# A nanobody against a Chloroflexota MPN domain

A tryptophan marks this site, sitting on a helix about a turn from a tyrosine and a valine. The target is an MPN domain-containing protein from Chloroflexota, and the binder is a nanobody. All structures and binding effects here are predictions and may be mistaken.

Target: MLKISKQVGDRLISHALEESPNECCGLLLGQAGNDYPEITEIREITNIVNSPTRYQMDPQEYVNAWQESERRSLDVIACYHSHTRGANRFSETDRRLALENGWIDFPFVLVVLHDKVNPKILAFNVDSSGKVEEITVELI

Starting nanobody: QVQLQESGGGLVQAGGSLRLSCAASGNISGINFMGWYRQAPGKEREFVAGILGDVTGYADSVKGRFTISRDNAKNTVYLQMNSLKPEDTAVYYCAALKGRRPRIYWGQGTQVTVSS

Backbone model:
Amino acid sequence: MLKISKQVGDRLISHALEESPNECCGLLLGQAGNDYPEITEIREITNIVNSPTRYQMDPQEYVNAWQESERRSLDVIACYHSHTRGANRFSETDRRLALENGWIDFPFVLVVLHDKVNPKILAFNVDSSGKVEEITVELI
Amino acid sequence: QVQLQESGGGLVQAGGSLRLSCAASGNISGINFMGWYRQAPGKEREFVAGILGDVTGYADSVKGRFTISRDNAKNTVYLQMNSLKPEDTAVYYCAALKGRRPRIYWGQGTQVTVSS
């Protein structure tokens, strides 16, 4: 289970809508804790490929978010991106790129804009074997 | 658990070139970012270049002059520095990010000095 503050949930949806039809991306920060990770902050990161079907985070902005997390004793809980067309799920392309780029046991939050009136926030994990598991999201 | 070892620094005349290397060792599984920072005397450490997955990024001050690359077989990143200027004089540090803990792994640094 990932706990996401309603404020961050609202900002995830807004960011995805603002960048549509291109994919958006970024990082979600908070407290990993002993029980359930709690996401309390969002760091929007430039998608340098400006594509409705792909995302790649700006490397400098990525490391800047990590430096901020270290200074503030926050955890980097998840990365996020949006799907502006097509499936309500973590794609085979998403899985392959996670494995290739070292995003293993690092939760993904997916903002789905298939229906812009009813956007959805989903979460997934990819383990070292390439197995994808859906993580329950709770807005708090 | 991750050790980073820089090499390739030195003294070079303005307009010259240097190639820095950073070899990663130890528990390197799950590194998703490697890059270079620099720190001139009396200044803050600043981003120079980085690789996130298969994507490269550069600070504006080095775009077009510096190139970062990676050799996955050797767990090594390189910084090719061309058209060097005196203001590039600094200690250059390798950095790596692993997993989702907010811990940045730093190398010991290698000195680059560009004489006019």

Numbering is sequential along each chain, not by an antibody scheme. Every swap is in the binder. Each mutant is built on and compared with the incumbent, the best design so far.

## Facing the target helix

Q: Is the F33W, L97V mutant predicted to bind more strongly?

A: Yes, and it becomes the incumbent. In CDR1, W33 keeps phenylalanine's packing against target P59, Y62 and V63, and its indole NH adds a hydrogen bond to the P59 backbone. In CDR3, the shorter V97 gives up target Y62 and V63 but keeps W66. Either swap could explain the gain.

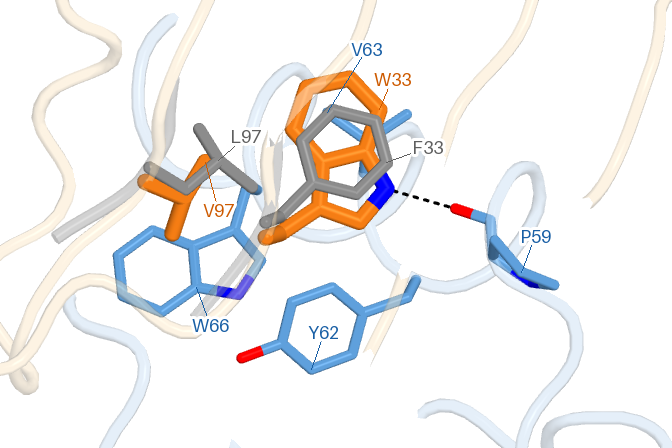
F33W and L97V beside target P59, Y62, V63 and W66, with old side chains gray, new ones orange and target residues blue. Dashes in these pictures mark polar contacts in a single prediction; the description keeps to bonds found in a majority of the models.

Q: Does the pair W33R, G50Q damage binding?

A: It does; predicted binding suffers badly, and no reliable pose emerges. Arginine puts a charge where W33 covered a hydrophobic patch, while glutamine may crowd CDR2 position 50, where glycine only grazed target P59.

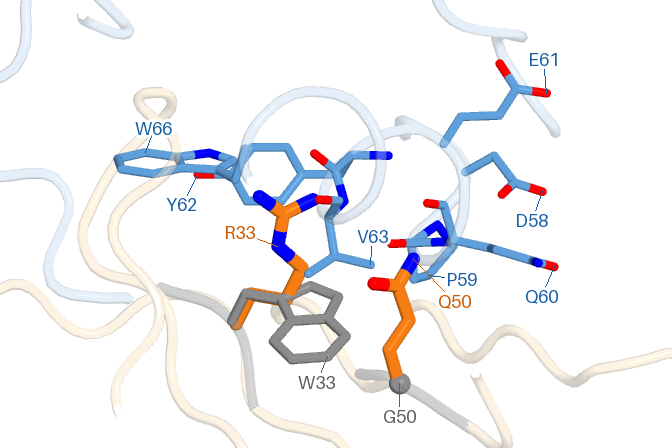
W33R and G50Q laid onto the incumbent's pose, near target P59, Y62 and V63.

Q: In the model, do G50W and V97M tighten or loosen the complex?

A: They loosen it greatly, leaving the docking uncertain. Both add bulk, beside target P59 and W66 respectively, where there may be little room.

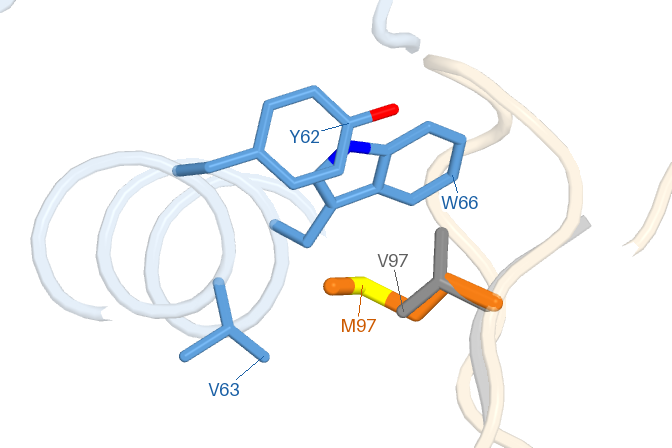
V97M laid onto the incumbent's pose, near target Y62, V63 and W66.

Q: Does the G99W, I104R mutant bind more tightly than the incumbent?

A: No; predicted binding is far weaker, with no trustworthy arrangement. In CDR3, G99 skimmed target W66 and F106, and I104 lay against W66 and Q67. Tryptophan may overfill the first spot, and arginine may be too polar for the second.

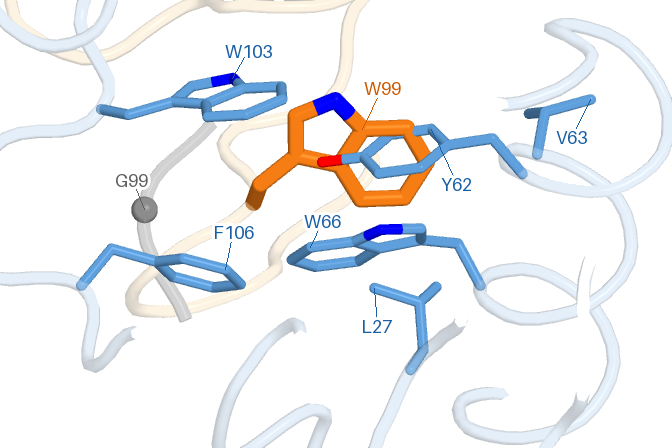
G99W laid onto the incumbent's pose, near target W66, W103 and F106.

Q: Does the G57H, V97E mutant hold on more tightly?

A: Seemingly not; its modelled grip loosens sharply and its placement is unclear. Glutamate probably pays to bury a charge where V97 met target W66. Histidine adds a ring in CDR2 where glycine brushed target P59.

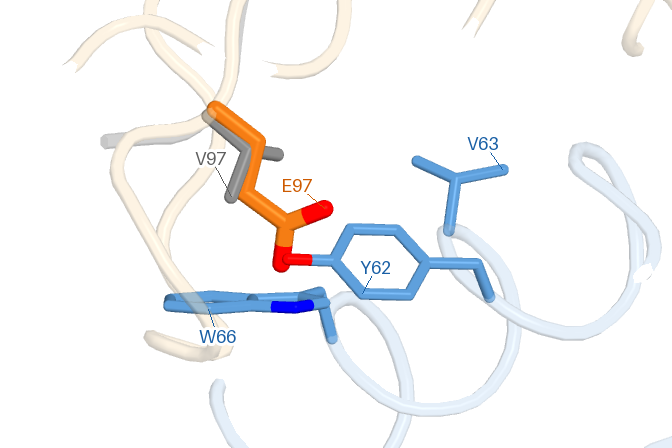
V97E laid onto the incumbent's pose, near target Y62, V63 and W66.

## CDR3 and the neighbouring loops

Q: Do G99V and P102N hurt binding?

A: No, they are predicted to help, and both carry forward. V99 rests on target W66, which glycine scarcely reached. N102 keeps proline's contact with target D75 and adds hydrogen bonds to S69 and the L74 and V76 backbone. Modest hydrophobic filling, the new polar bonds or both may be responsible.

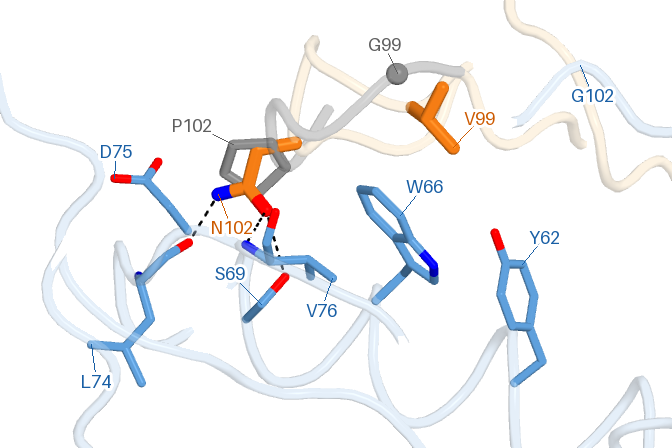
G99V and P102N with target W66, S69, L74, D75 and V76.

Q: Is the D54N, G57Y mutant predicted to bind more strongly?

A: No, it appears much weaker. CDR2 position 54 stays marginal. Y57 lies against target P59 and Q60 and bonds to the P59 backbone, but binder W33 loses its hold on P59 and framework F47 loses Q60. The tyrosine seems to displace existing contacts.

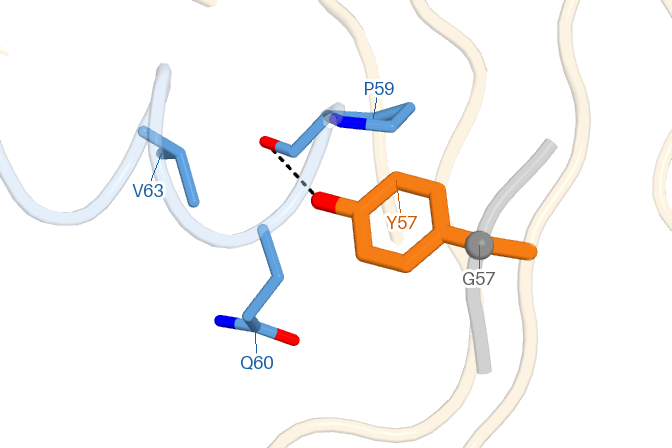
G57Y with target P59, Q60 and V63.

Q: Does the pair W33F, R100S damage binding?

A: It doesn't; predicted binding is stable, and the incumbent stays. F33 keeps the packing without the hydrogen bond to target P59. S100 gives up arginine's packing and bond at target D105. Neither bond looks essential, though new contacts from binder Y37 to target V63 and N64 may compensate.

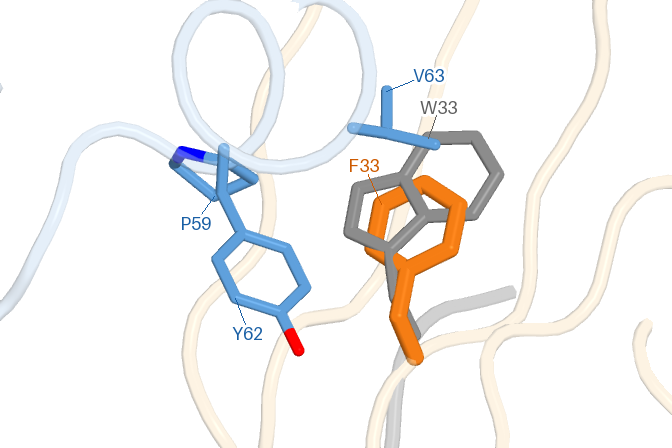
W33F with target P59, Y62 and V63.

Q: In the model, do W33L and V97W tighten or loosen the complex?

A: They loosen it severely, and no convincing pose remains. Leucine removes the aromatic cover over target P59, Y62 and V63. Tryptophan may not fit where V97 now nestles against target Y62 and W66.

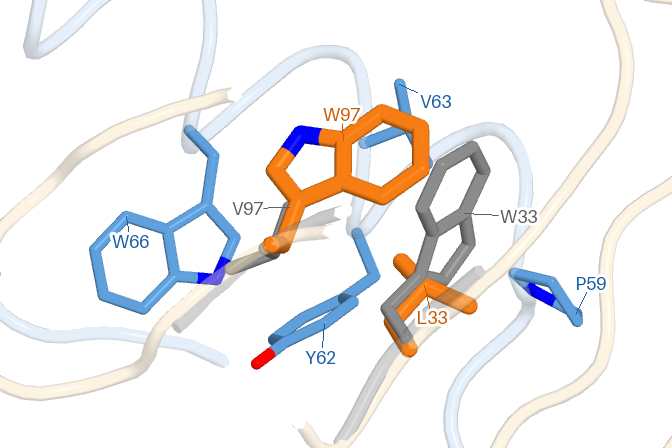
W33L and V97W with target P59, Y62, V63 and W66.

Q: Does the L52Y, I104K mutant bind more tightly than the incumbent?

A: No; predicted binding is far weaker and the geometry unresolved. Tyrosine may be too large where CDR2's L52 meets target M57, P59 and Y62. Lysine, like arginine earlier, brings a charge beside target W66.

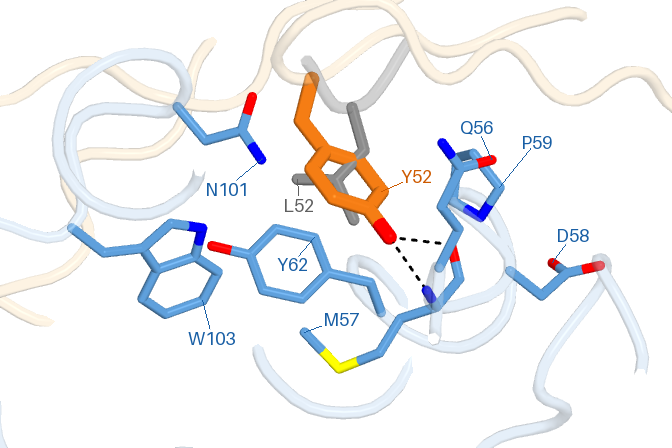
L52Y with target M57, P59 and Y62.

Q: Does the V97Y, V99Y mutant hold on more tightly?

A: Seemingly not; its computed grip is much looser, with no dependable pose. Both valines sat against target W66, so two large rings plausibly overcrowd it.

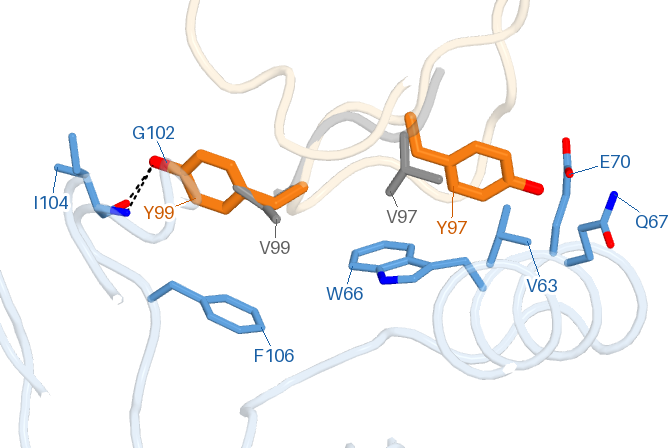
V97Y and V99Y with target V63, W66 and F106.

## Along CDR2 and the CDR3 edge

Q: Do T56K and I104L hurt binding?

A: No, predicted binding is essentially unchanged, and neither is kept. In CDR2, K56 is as peripheral to target P59 as threonine was. L104 retains target W66 and Q67 and gains V63, but loses a backbone bond to E70. Similar hydrophobic bulk seems acceptable here.

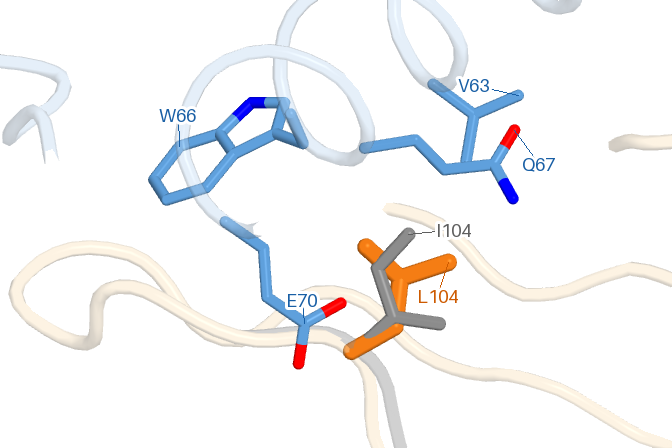
I104L with target V63, W66, Q67 and E70.

Q: Is the T56F, G57M mutant predicted to bind more strongly?

A: No, it appears far weaker. F56 finds no lasting partner, while M57 presses on target P59, which both old residues only grazed. Binder Y37 loses its bond to target Q67, and binder D54 nears the like-charged target E100, suggesting an unfavorable shift.

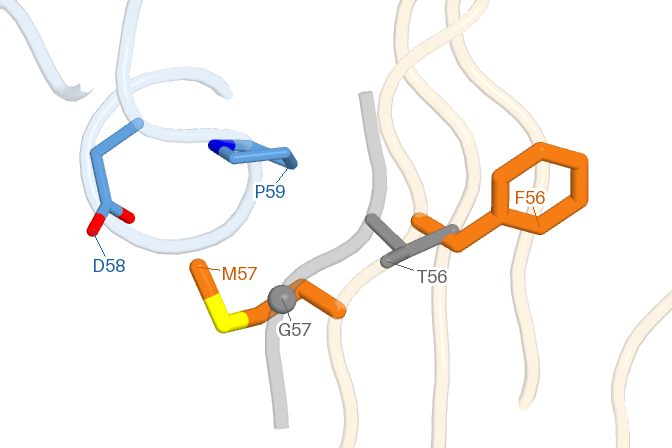
T56F and G57M with target D58 and P59.

Q: Does the pair G50S, V55F damage binding?

A: It does; predicted binding suffers greatly. S50 hardly meets target P59 and Q60. F55 keeps valine's contacts with target I48 and Q56 but trades P59 for V49. These small changes do not explain so large a drop.

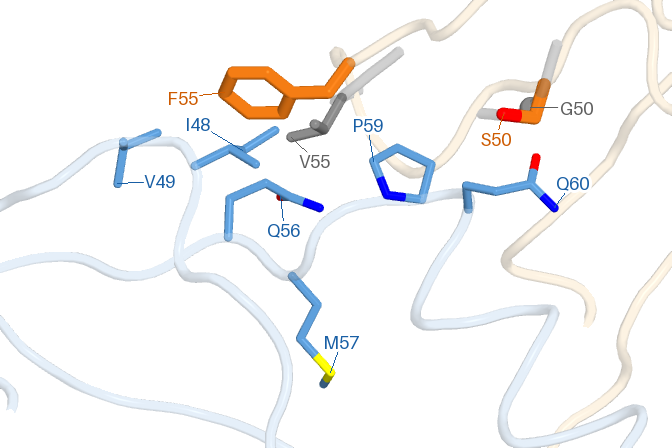
G50S and V55F with target I48, V49, Q56 and P59.

Q: In the model, do G57L and R100Y tighten or loosen the complex?

A: They loosen it markedly. L57 gains packing on target P59 and Q60, and Y100 lies against target I104 and D105 without arginine's hydrogen bond. The binder also loses bonds to target Q67 and E70, so added bulk may again disturb the fit.

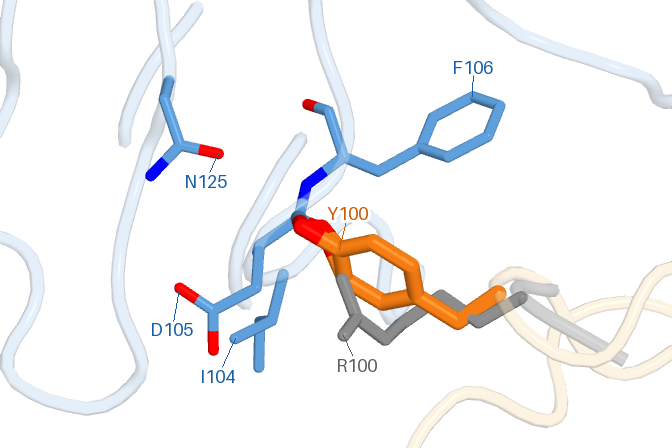
R100Y with target I104, D105 and F106.

Q: Does the L52M, R100Y mutant bind more tightly than the incumbent?

A: No; predicted binding is weaker. M52 keeps target P59 and Y62 but exchanges M57 for W103, and Y100 loses steady contact with the target. The milder drop hints that G57L contributed to the previous one.

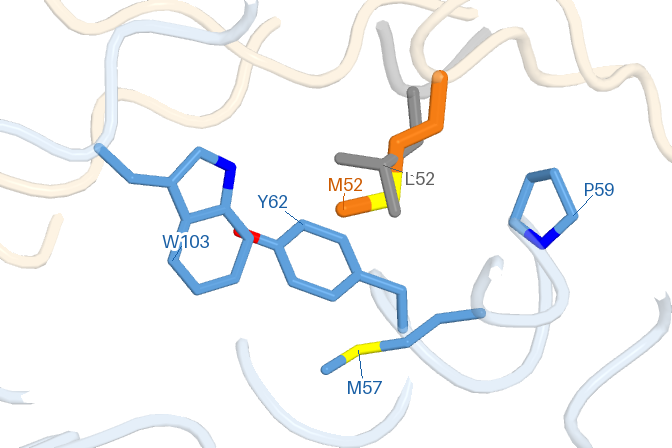
L52M with target M57, P59, Y62 and W103.

Q: Does the V55G, R100S mutant hold on more tightly?

A: Seemingly yes, in the model, and it becomes the incumbent. G55 sheds valine's packing on target I48, Q56 and P59, but the backbones of binder L52, D54 and G55 now hydrogen-bond to Q56. S100 again largely lets go of target D105. Glycine probably lets CDR2 settle closer, though neither swap is tested alone.

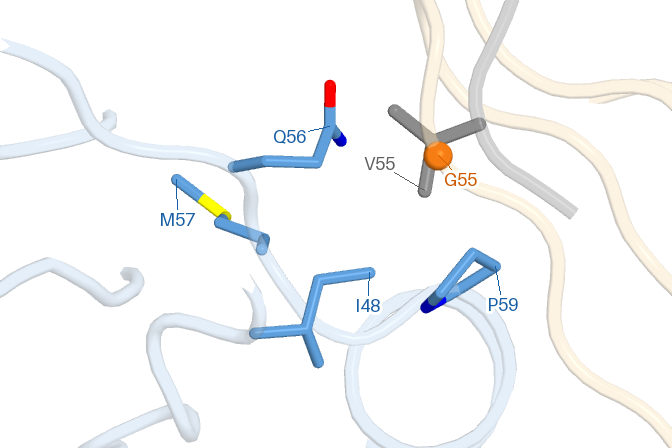
V55G with target I48, Q56, M57 and P59.

## What this target wants

The best design carries F33W, V55G, L97V, G99V, R100S and P102N. It is predicted to bind far better than the start, with a confidently modelled interface.

Final nanobody: QVQLQESGGGLVQAGGSLRLSCAASGNISGINWMGWYRQAPGKEREFVAGILGDGTGYADSVKGRFTISRDNAKNTVYLQMNSLKPEDTAVYYCAAVKVSRNRIYWGQGTQVTVSS

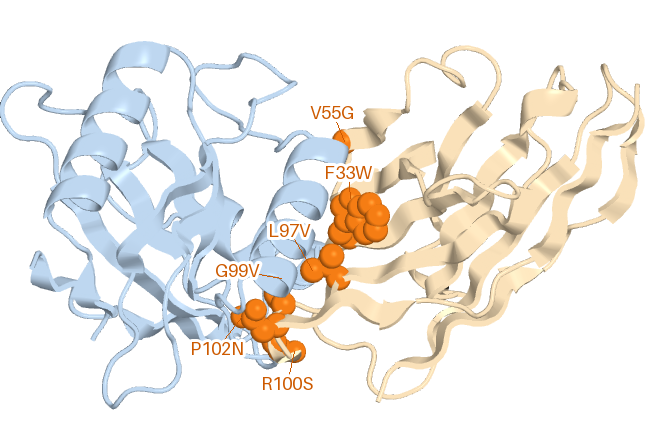
The whole final complex, target pale blue and binder pale orange, with side chains that differ from the start as orange spheres.

The predictions favor a close hydrophobic fit along the target helix. That means an aromatic at binder position 33 over target P59, Y62 and V63, leucine at 52 beside it, and valines at 97 and 99 with isoleucine or leucine at 104 around target W66. Binder N32, Y37 and F47, never varied, also support the interface.

At the edges, they favor hydrogen bonds: binder N102 reaching the target's V76 backbone, and a glycine at 55 with the CDR2 backbone meeting target Q56. Binder position 100 can be a small serine.

They disfavor replacing binder G50 or G57, large rings at 52, 55, 97 or 99, and charges at 33, 97 or 104. Because every swap comes paired with another, these preferences are inferences rather than isolated effects.